The target is HopPmaJ(Pto), a bacterial type III effector, and the sequence used here may be a single domain of it. The site is a patch of helices and adjoining loops, rich in leucines and bordered by charged side chains.

Target sequence: MHQEPFLQALRQAPEGQTFQATQAFIDTAFHYRPTRFSNGPLVNEAGKNEGSCKIFAMALLLGLSESECLQCFGDYYRIDVLDNPQAKDHANIRQFIKTGYAGLQFDEPALRLRNSPESR

Starting design, a 91-residue minibinder: MSLLERVVRRLRRLAREAPKEDPDAAFAAETLAEVVLAEAREEGGELTPRQLRRLVRRLRRNARYMPPAARAHRERYLDEVEEEIEEEERR

Backbone model:
């Protein structure tokens, strides 16, 4: 049930979503596994850009629109990227604006059930 | 029992019955149940067959960008949701 309240809050007030609240939700709801992923021409090795890895993986799982996915980055998107279109920071956010989900490719699932038992 | 209740109940049963050797199957079914509930809340608390089919189409599009194992689980459980839609439409 904990995914539904997050989705409701995001959809009711998308411009109020913060990066910190999103990361806290992901860390509570899922078990994260560092995973290699590409984002257009950007290759992110496992363990790199973990905030982006978590948000993009969560967004696909929960069926977020590309706009909702971007809002989950909070002020990194709304201020750092949108107010500074010529800057070079936050490369994964800037790239996702260009190519969206079609540019994403994960080697393995980055998110699983929190506290899933190991088989055997 | 409403379409929403049947779909959520079916997905939660599938999550419970999923093989313990494949915890990602249970995860996928439970996650889909939560996504359906969130969609229903956005639509005023219930889902018509048309609204639910629209959600299914969106999730199938997004599934193309998921890793293969996660995509397979998502597509399998979306088939279960479509079966409930078809049963509702036969009333």
């Amino acid at each position: 049930m904990h995914q539904e309240p997050f989705l409701q809050a995001l959809r009711q007030a998308p411009e109020g979503q913060t990066f910190q609240a999103t990361q806290a939700f992901i860390d509570t709801a899922f078990h994260y596994r560092p995973t290699r992923f590409s984002n257009g021409p950007l290759v992110n090795e496992a363990g790199k850009n973990e905030g982006s890895c978590k948000i993009f993986a969560m967004a696909l799982l929960l069926g977020l629109s590309e706009s909702e996915c971007l809002q989950c980055f909070g002020d990194y998107y709304r201020i750092d990227v949108l107010d500074n279109p010529q800057a070079k920071d936050h490369a994964n956010i800037r790239q996702f604006i260009k190519t969206g989900y079609a540019g994403l490719q994960f080697d393995e699932p980055a998110l699983r059930l929190r506290n899933s038992p190991e088989s055997r | 029992m409403s379409l929403l209740e049947r779909v959520v109940r079916r997905l939660r049963r599938l999550a419970r019955e999923a093989p313990k050797e494949d915890p990602d199957a249970a995860f996928a079914a439970e996650t889909l149940a939560e996504v359906v509930l969130a969609e229903a809340r956005e639509e005023g608390g219930e889902l018509t067959p048309r609204q639910l089919r629209r959600l299914v189409r969106r999730l199938r599009r997004n599934a193309r960008y998921m890793p293969p194992a996660a995509r397979a689980h998502r597509e399998r459980y979306l088939d279960e949701v479509e079966e409930e839609i078809e049963e509702e439409e036969r009333r």

All structures and binding effects described here are computed; none come from measurements.

At the start, binder helix 2 runs past target E4, L7, Q8 and L62, and sets its F27 among target F30, L61, L111, R112 and L113. Helix 3 and the following loop cover target L60, G63, Y101, A102 and the stretch around P109. Each mutant is built on and compared with the template, meaning the best design so far.

When it comes to E34→M with Y65→F, predicted binding gets worse. In helix 2, E34 lies against target Q3 and hydrogen-bonds to the backbone of target E4, despite their like charges. Methionine gives up both contacts and rests on target L113. In helix 3, phenylalanine keeps the tyrosine's contacts with target Y101 and A102 but loses L60. Either edit could be responsible, and the template stands.

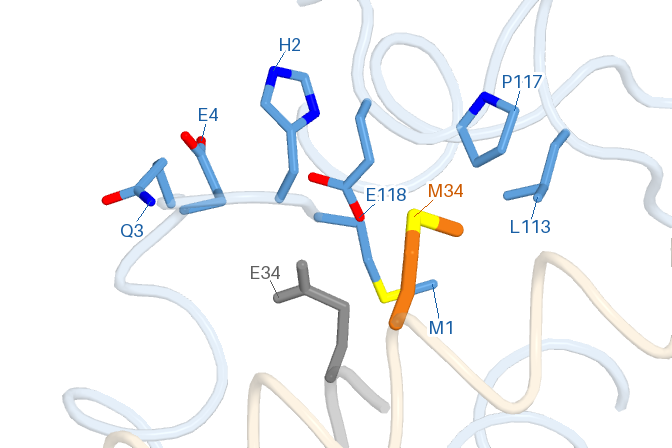
E34→M near target Q3, E4 and L113, with the old side chain gray, the new one orange and target residues blue. Each close-up shows one of several predicted models, with close polar atoms joined by dashes; some don't hold up in repeat predictions, and the text doesn't count them.

Modeling suggests that, upon L37→R and L59→Q, the binder loses much of its affinity. In the template, L37 of helix 2 leans on target E4, and L59 of helix 3 grazes target G63. An arginine near E4 sounds attractive, but the mutant cannot be placed reliably on the target, so there are no new contacts to explain the loss. Neither edit is kept.

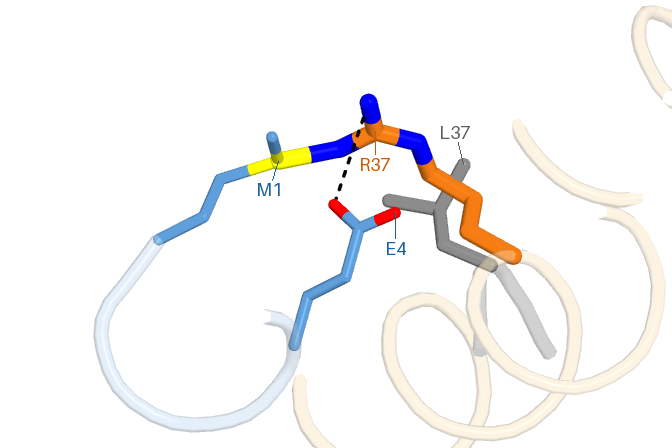
L37→R beside target M1 and E4.

The pair F27→R and Y65→P makes the binder, by prediction, bind far worse. No trustworthy complex emerges, so we can only reason from the old contacts. Arginine would bring a charge into the largely nonpolar surroundings of target F30, L61 and L111. Proline would remove the ring lying on target Y101 and might distort the end of helix 3. The template is unchanged.

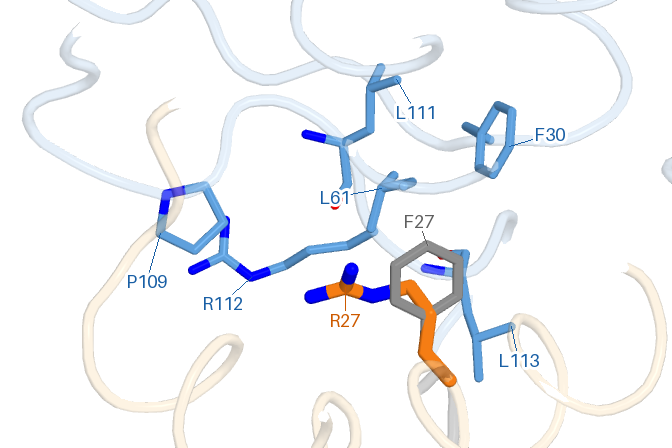
F27→R, laid onto the template's pose, among target F30, L61, L111 and L113.

If R58→E and L59→Y are introduced, the computed verdict is severe impairment. R58 in helix 3 sits near target R11, so reversing its charge might seem helpful. However, it also donates a hydrogen bond to the backbone of target G63, which a glutamate side chain cannot do, and tyrosine adds bulk beside that same glycine. Both explanations are tentative, since this discarded mutant finds no convincing binding position.

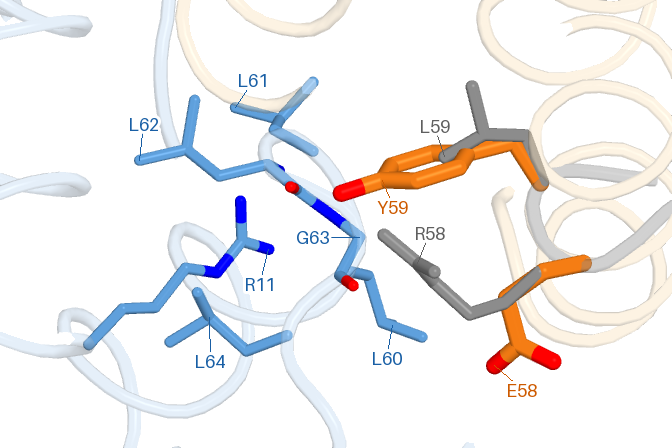
R58→E and L59→Y, laid onto the template's pose, near target R11, L62 and G63.

The sequence containing A70→Y and R74→Q is predicted to bind far more tightly, and it becomes the template. Both positions are in helix 4. Alanine hardly reaches target P109, whereas tyrosine lies against both P109 and L61. Glutamine gives up the arginine's hydrogen bond to the backbone of target L61 and finds no lasting partner, while binder N62 gains bonds to the backbone of target A59 and L60. A broad ring covering nonpolar surface is the likeliest benefit, though the edits are not tested separately.

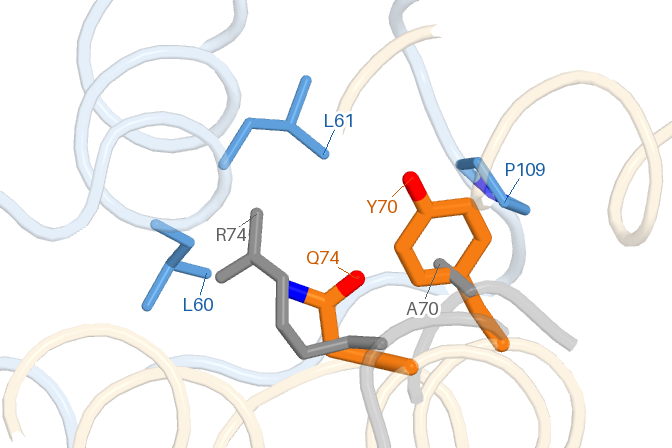
A70→Y and R74→Q with target L60, L61 and P109.

Now, with R41→K and H73→Y, modeled binding gets better, and both edits are carried forward. Lysine in helix 2 rests on target E4 and forms a salt bridge with it, just as arginine does. Position 73, in helix 4, has no persistent contact with the target as either histidine or tyrosine. The contacts do not explain this gain.

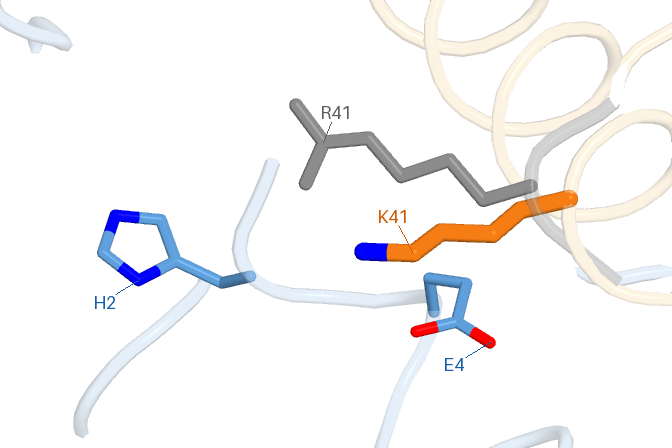
R41→K beside target H2 and E4.

Upon E34→A and E42→K, both in helix 2, modeling suggests a large loss of affinity. Alanine still touches target M1 but cannot make the glutamate's hydrogen bond to its backbone. Lysine abandons the packing and backbone hydrogen bond that E42 makes with target Q8, and binder N62 loses its bond to target L60. Lost hydrogen bonds may account for the result, perhaps along with repulsion between the lysine and target R11. The template stays.

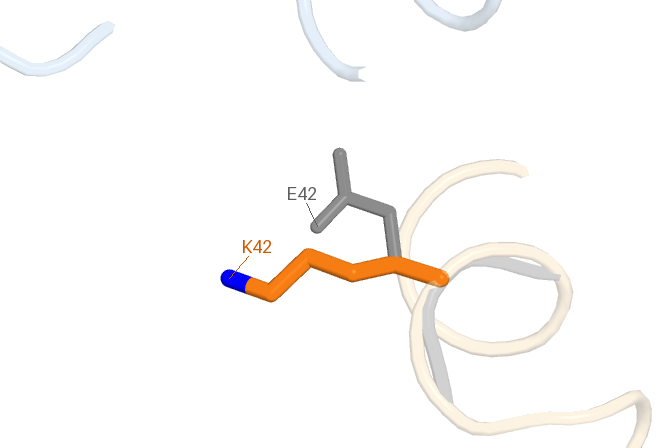
E42→K, with the old binder laid onto the new pose and no target residue close enough to draw.

Together, A28→I, T31→I, L59→H and N62→R make the binder bind better in the prediction, giving a new template. In helix 2, I28 just reaches target L61, and I31 settles against target Q3 and F30, where threonine only skims Q3 and L113. In helix 3, histidine is as peripheral as the leucine it replaces. R62 retains the asparagine's packing on target L60, G63 and Y101 and its bond to the L64 backbone, but drops those to A59 and L60.

Elsewhere, binder Y70 gains a hydrogen bond to the backbone of target L111, and binder D24 loses its salt bridge with target R112. Better nonpolar packing at position 31 is a plausible contributor, but the credit belongs to the set.

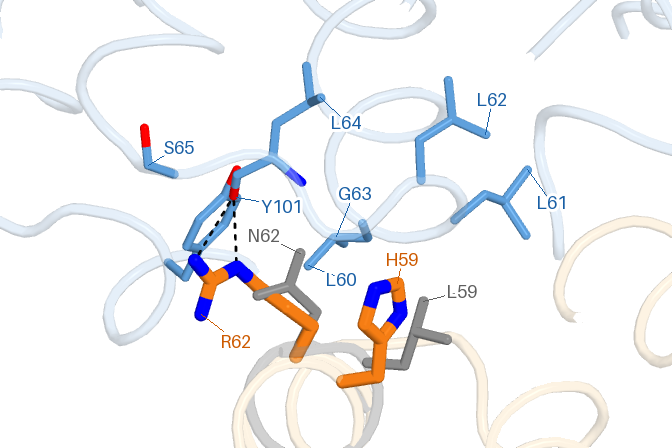
N62→R and L59→H with target L60 through S65 and Y101.

If H59→F and Y70→I are introduced, the expected verdict is impairment. Phenylalanine sits more firmly than histidine on target L62 and G63. Isoleucine, however, holds only target P109, losing the tyrosine's contact with L61 and its bond to the L111 backbone. This supports the idea that position 70 benefits from tyrosine's reach and hydroxyl, although F59 may share the blame. Both edits are dropped.

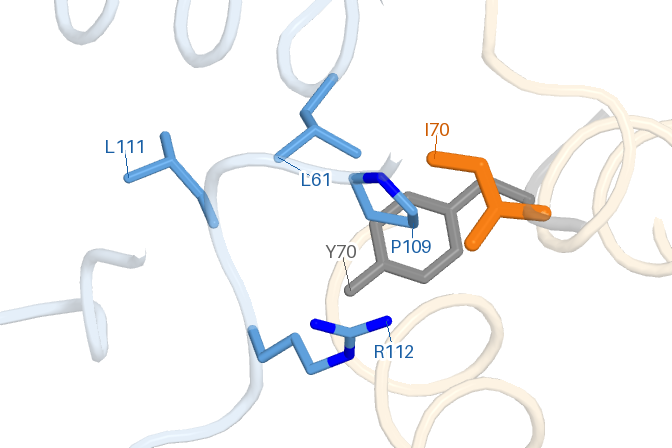
Y70→I near target L61, P109 and L111.

The sequence containing E34→Y, E42→I, H59→T and P68→K binds with about the same predicted tightness. Where E34 only brushes the target's N-terminal end, tyrosine spreads over target M1, E4, L7, F25 and L62 and adds backbone hydrogen bonds. I42 keeps the contact with target R11 and adds Q8. Against that, T59 loses its light touch on the target, K68 lets go of target D107, and binder R58 loses its bond to target G63. Gains and losses may cancel, and the template is retained.

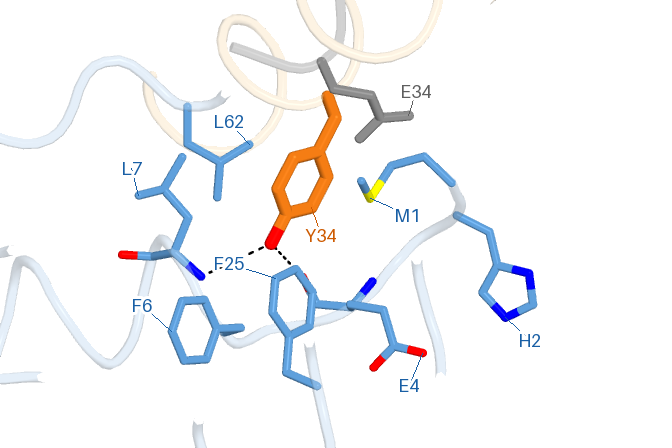
E34→Y among target M1, E4, L7, F25 and L62.

When it comes to F27→Y, V35→Q, M66→V and P68→N, computed binding gets far worse. In the template, F27 occupies the patch around target F30, V35 covers target L62, the loop residue M66 meets target L61, and P68 rests on target D107. The edits make these contact points more polar or, at 66, shorter, which probably suits a leucine-rich surface poorly. With no dependable structure for the mutant, the cause stays open, and nothing is kept.

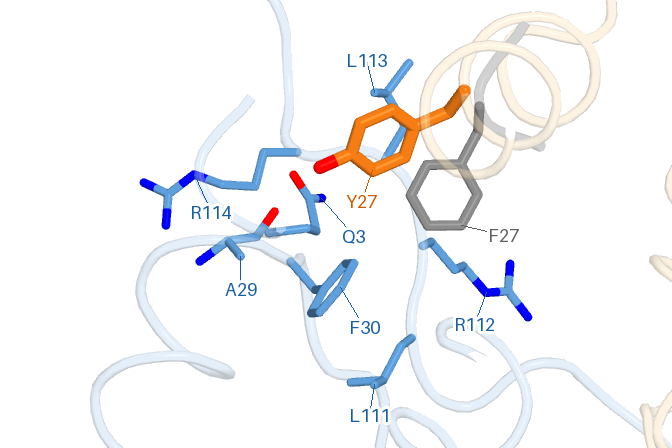
F27→Y, laid onto the template's pose, near target F30, L111, R112 and L113.

Modeling suggests that, upon F27→Q and A38→R, the binder loses affinity. Glutamine stays against target R112 and L113 and bonds to the L113 backbone, but leaves F30, L61 and L111. Farther along helix 2, arginine trades the alanine's snug fit on target E4 and L7 for a bond to the L7 backbone and a salt bridge with target E68, while approaching the like charge of target R11. The new polar contacts apparently do not repay the lost packing, so the template holds.

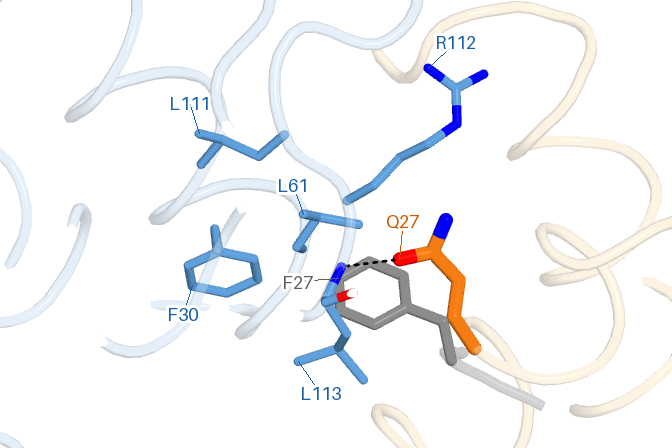
F27→Q with target F30, L61, L111, R112 and L113.

The pair H59→W and R62→W is predicted to make the binder bind worse. W59 presses on target L62 and G63, which histidine only grazes. W62 preserves the arginine's contacts and adds packing on target L64. Binder R58 does lose its hydrogen bond to target G63, so the large rings may crowd this part of helix 3, but the contacts offer no clear explanation. The mutant is set aside despite its extra packing.

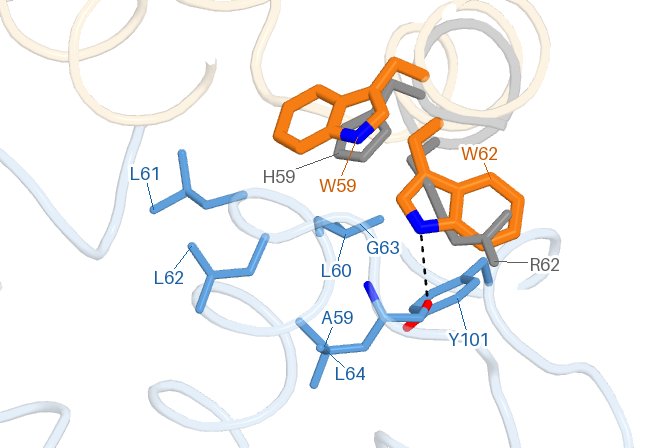
R62→W and H59→W near target L60, L62, G63, L64 and Y101.

If I31→L, K41→E, H59→I and Y65→D are introduced, the modeled verdict is heavy impairment. The complex is too uncertain to read, but the template suggests two hazards. Glutamate at 41 would face target E4 with a like charge where there was a salt bridge, and aspartate at 65 would put a charge against target L60, Y101 and A102. The effects of reshaping 31 and 59 cannot be separated from these. The template remains.

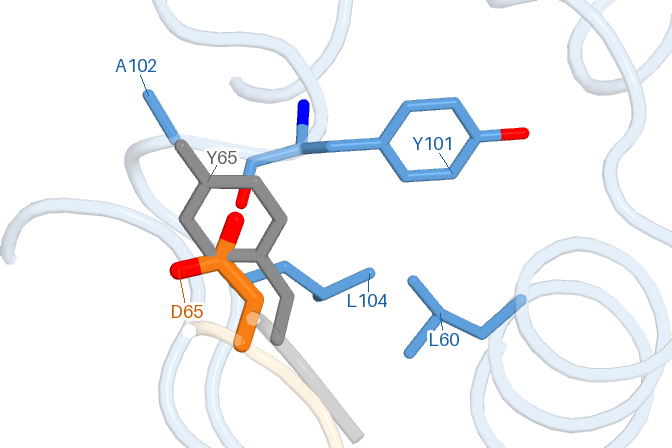
Y65→D beside target L60, Y101, A102 and L104.

The sequence containing A38→Q and Y65→A is expected to bind about as tightly as the template, which it does not replace. Glutamine keeps the contact with target L7 but not E4. Alanine at 65 leaves target Y101 and A102, yet still touches L60, reaches L104 and forms a backbone-to-backbone hydrogen bond with target F106. The backbone of binder M66 also bonds to target Q105. The ring at 65 thus seems dispensable here, perhaps because the main chain compensates.

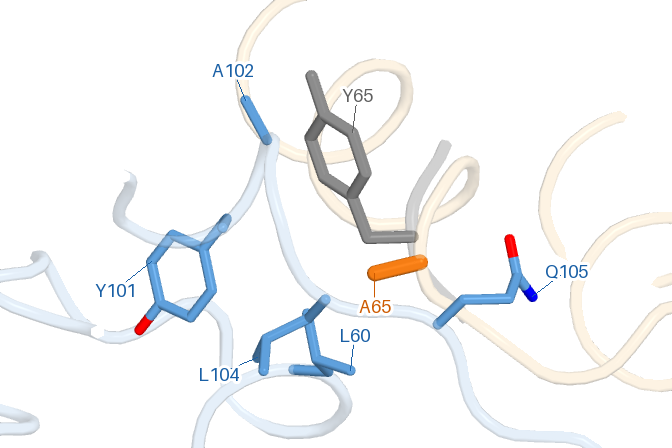
Y65→A with target L60, Y101, A102, L104 and Q105.

Now, with I31→K and E42→D, predicted binding gets far worse. Lysine leaves the isoleucine's place on target Q3 and F30 to lie along L61 and bond to its backbone, while binder M66 loses its own contact with that leucine. Aspartate turns the glutamate's packing on target R11 into a salt bridge. Since that looks favorable, a charge at the largely nonpolar position 31 is the stronger suspect. Neither edit goes forward.

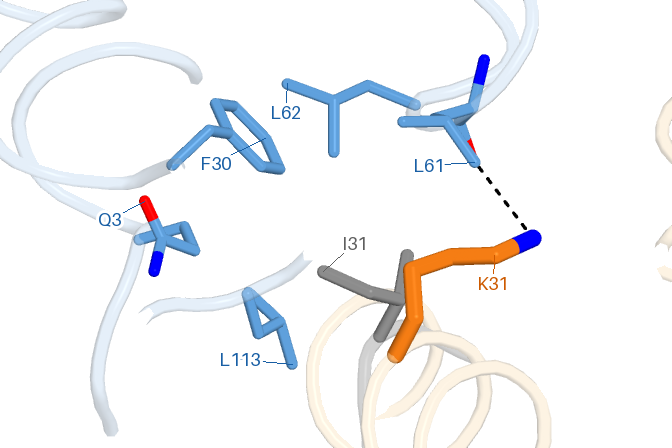
I31→K among target Q3, F30, L61 and L62.

Upon F27→V and H59→W, the model indicates a large loss of affinity. Valine is nonpolar but short, so it keeps target R112 and L113 without reaching F30, L61 or L111. Tryptophan lies on target L61, L62 and G63, and once again its arrival coincides with binder R58 losing its bond to G63. Hydrophobicity alone seems insufficient at 27, though both edits may contribute. The template is kept.

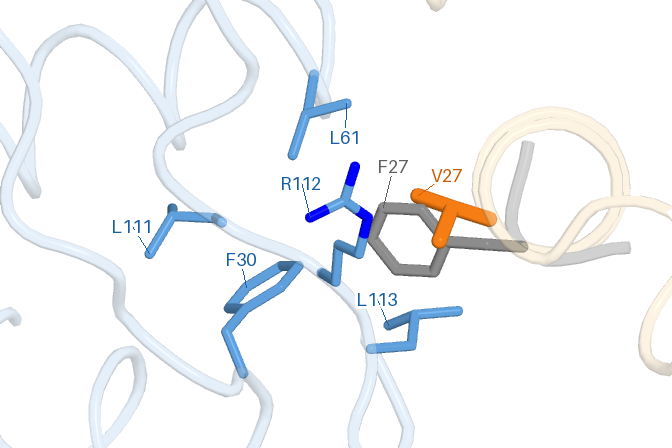
F27→V with target F30, L61, L111, R112 and L113.

The combination E34→T, K41→Q, Y65→V and M66→I makes the binder bind far worse by computation. Threonine firms up a light contact with target Q3, but neutral glutamine forfeits the lysine's salt bridge with target E4. Valine leaves target Y101 and A102 for L104 and the F106 backbone, and position 66 shifts from target L61 to L60. Because alanine at 65 makes the same contacts as valine without an overall penalty, suspicion falls more on the lost salt bridge and L61 contact. These edits are not adopted.

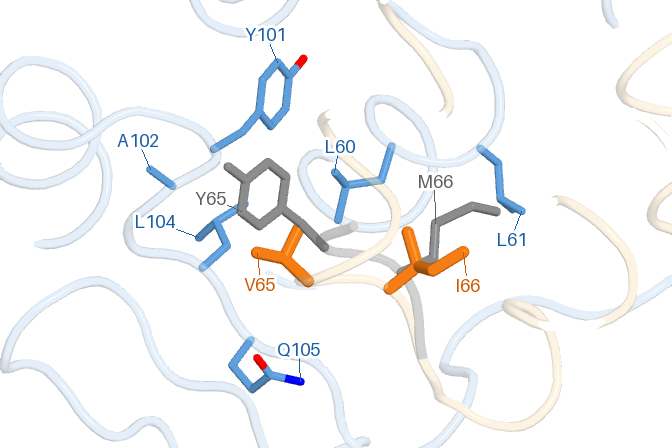
Y65→V and M66→I near target L60, L61, Y101 and L104.

The best design overall is the surviving template, which carries A28→I, T31→I, R41→K, L59→H, N62→R, A70→Y, H73→Y and R74→Q. It is predicted to bind far better than the starting design, and its interface is modeled with confidence.

Final sequence: MSLLERVVRRLRRLAREAPKEDPDAAFIAEILAEVVLAEAKEEGGELTPRQLRRLVRRHRRRARYMPPAYRAYQERYLDEVEEEIEEEERR

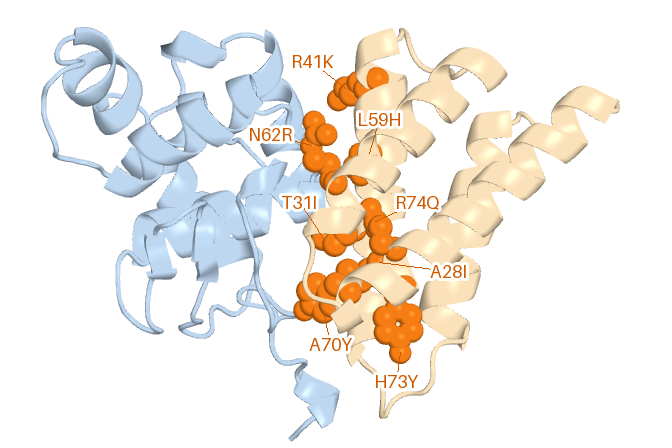
The whole final complex, with the target pale blue, the binder pale orange and side chains that differ from the start as orange spheres.

The predictions favor a binder that covers the nonpolar surface around target L61 from several sides, though every mutant combines edits and so each positional preference is an inference. They favor phenylalanine at 27, reaching target F30, L61 and L111, and tyrosine at 70, spanning target L61 and P109 and bonding to the L111 backbone. Binder I31, V35, M66 and P67 fill out this nonpolar face. At its edge, the favored arrangement has a positive residue at 41 facing target E4, with binder R58 and R62 bonding to the backbone of target G63 and L64.

There is some latitude at binder positions 34, 38, 42, 59, 65 and 68, but only in particular combinations. The predictions disfavor shorter or more polar side chains at 27, a charge at 31 or 65, removal of the positive charge at 41, and rings larger than histidine at 59. Above all, they favor preserving the nonpolar packing around target F30 and L61 over trading it for extra salt bridges or hydrogen bonds.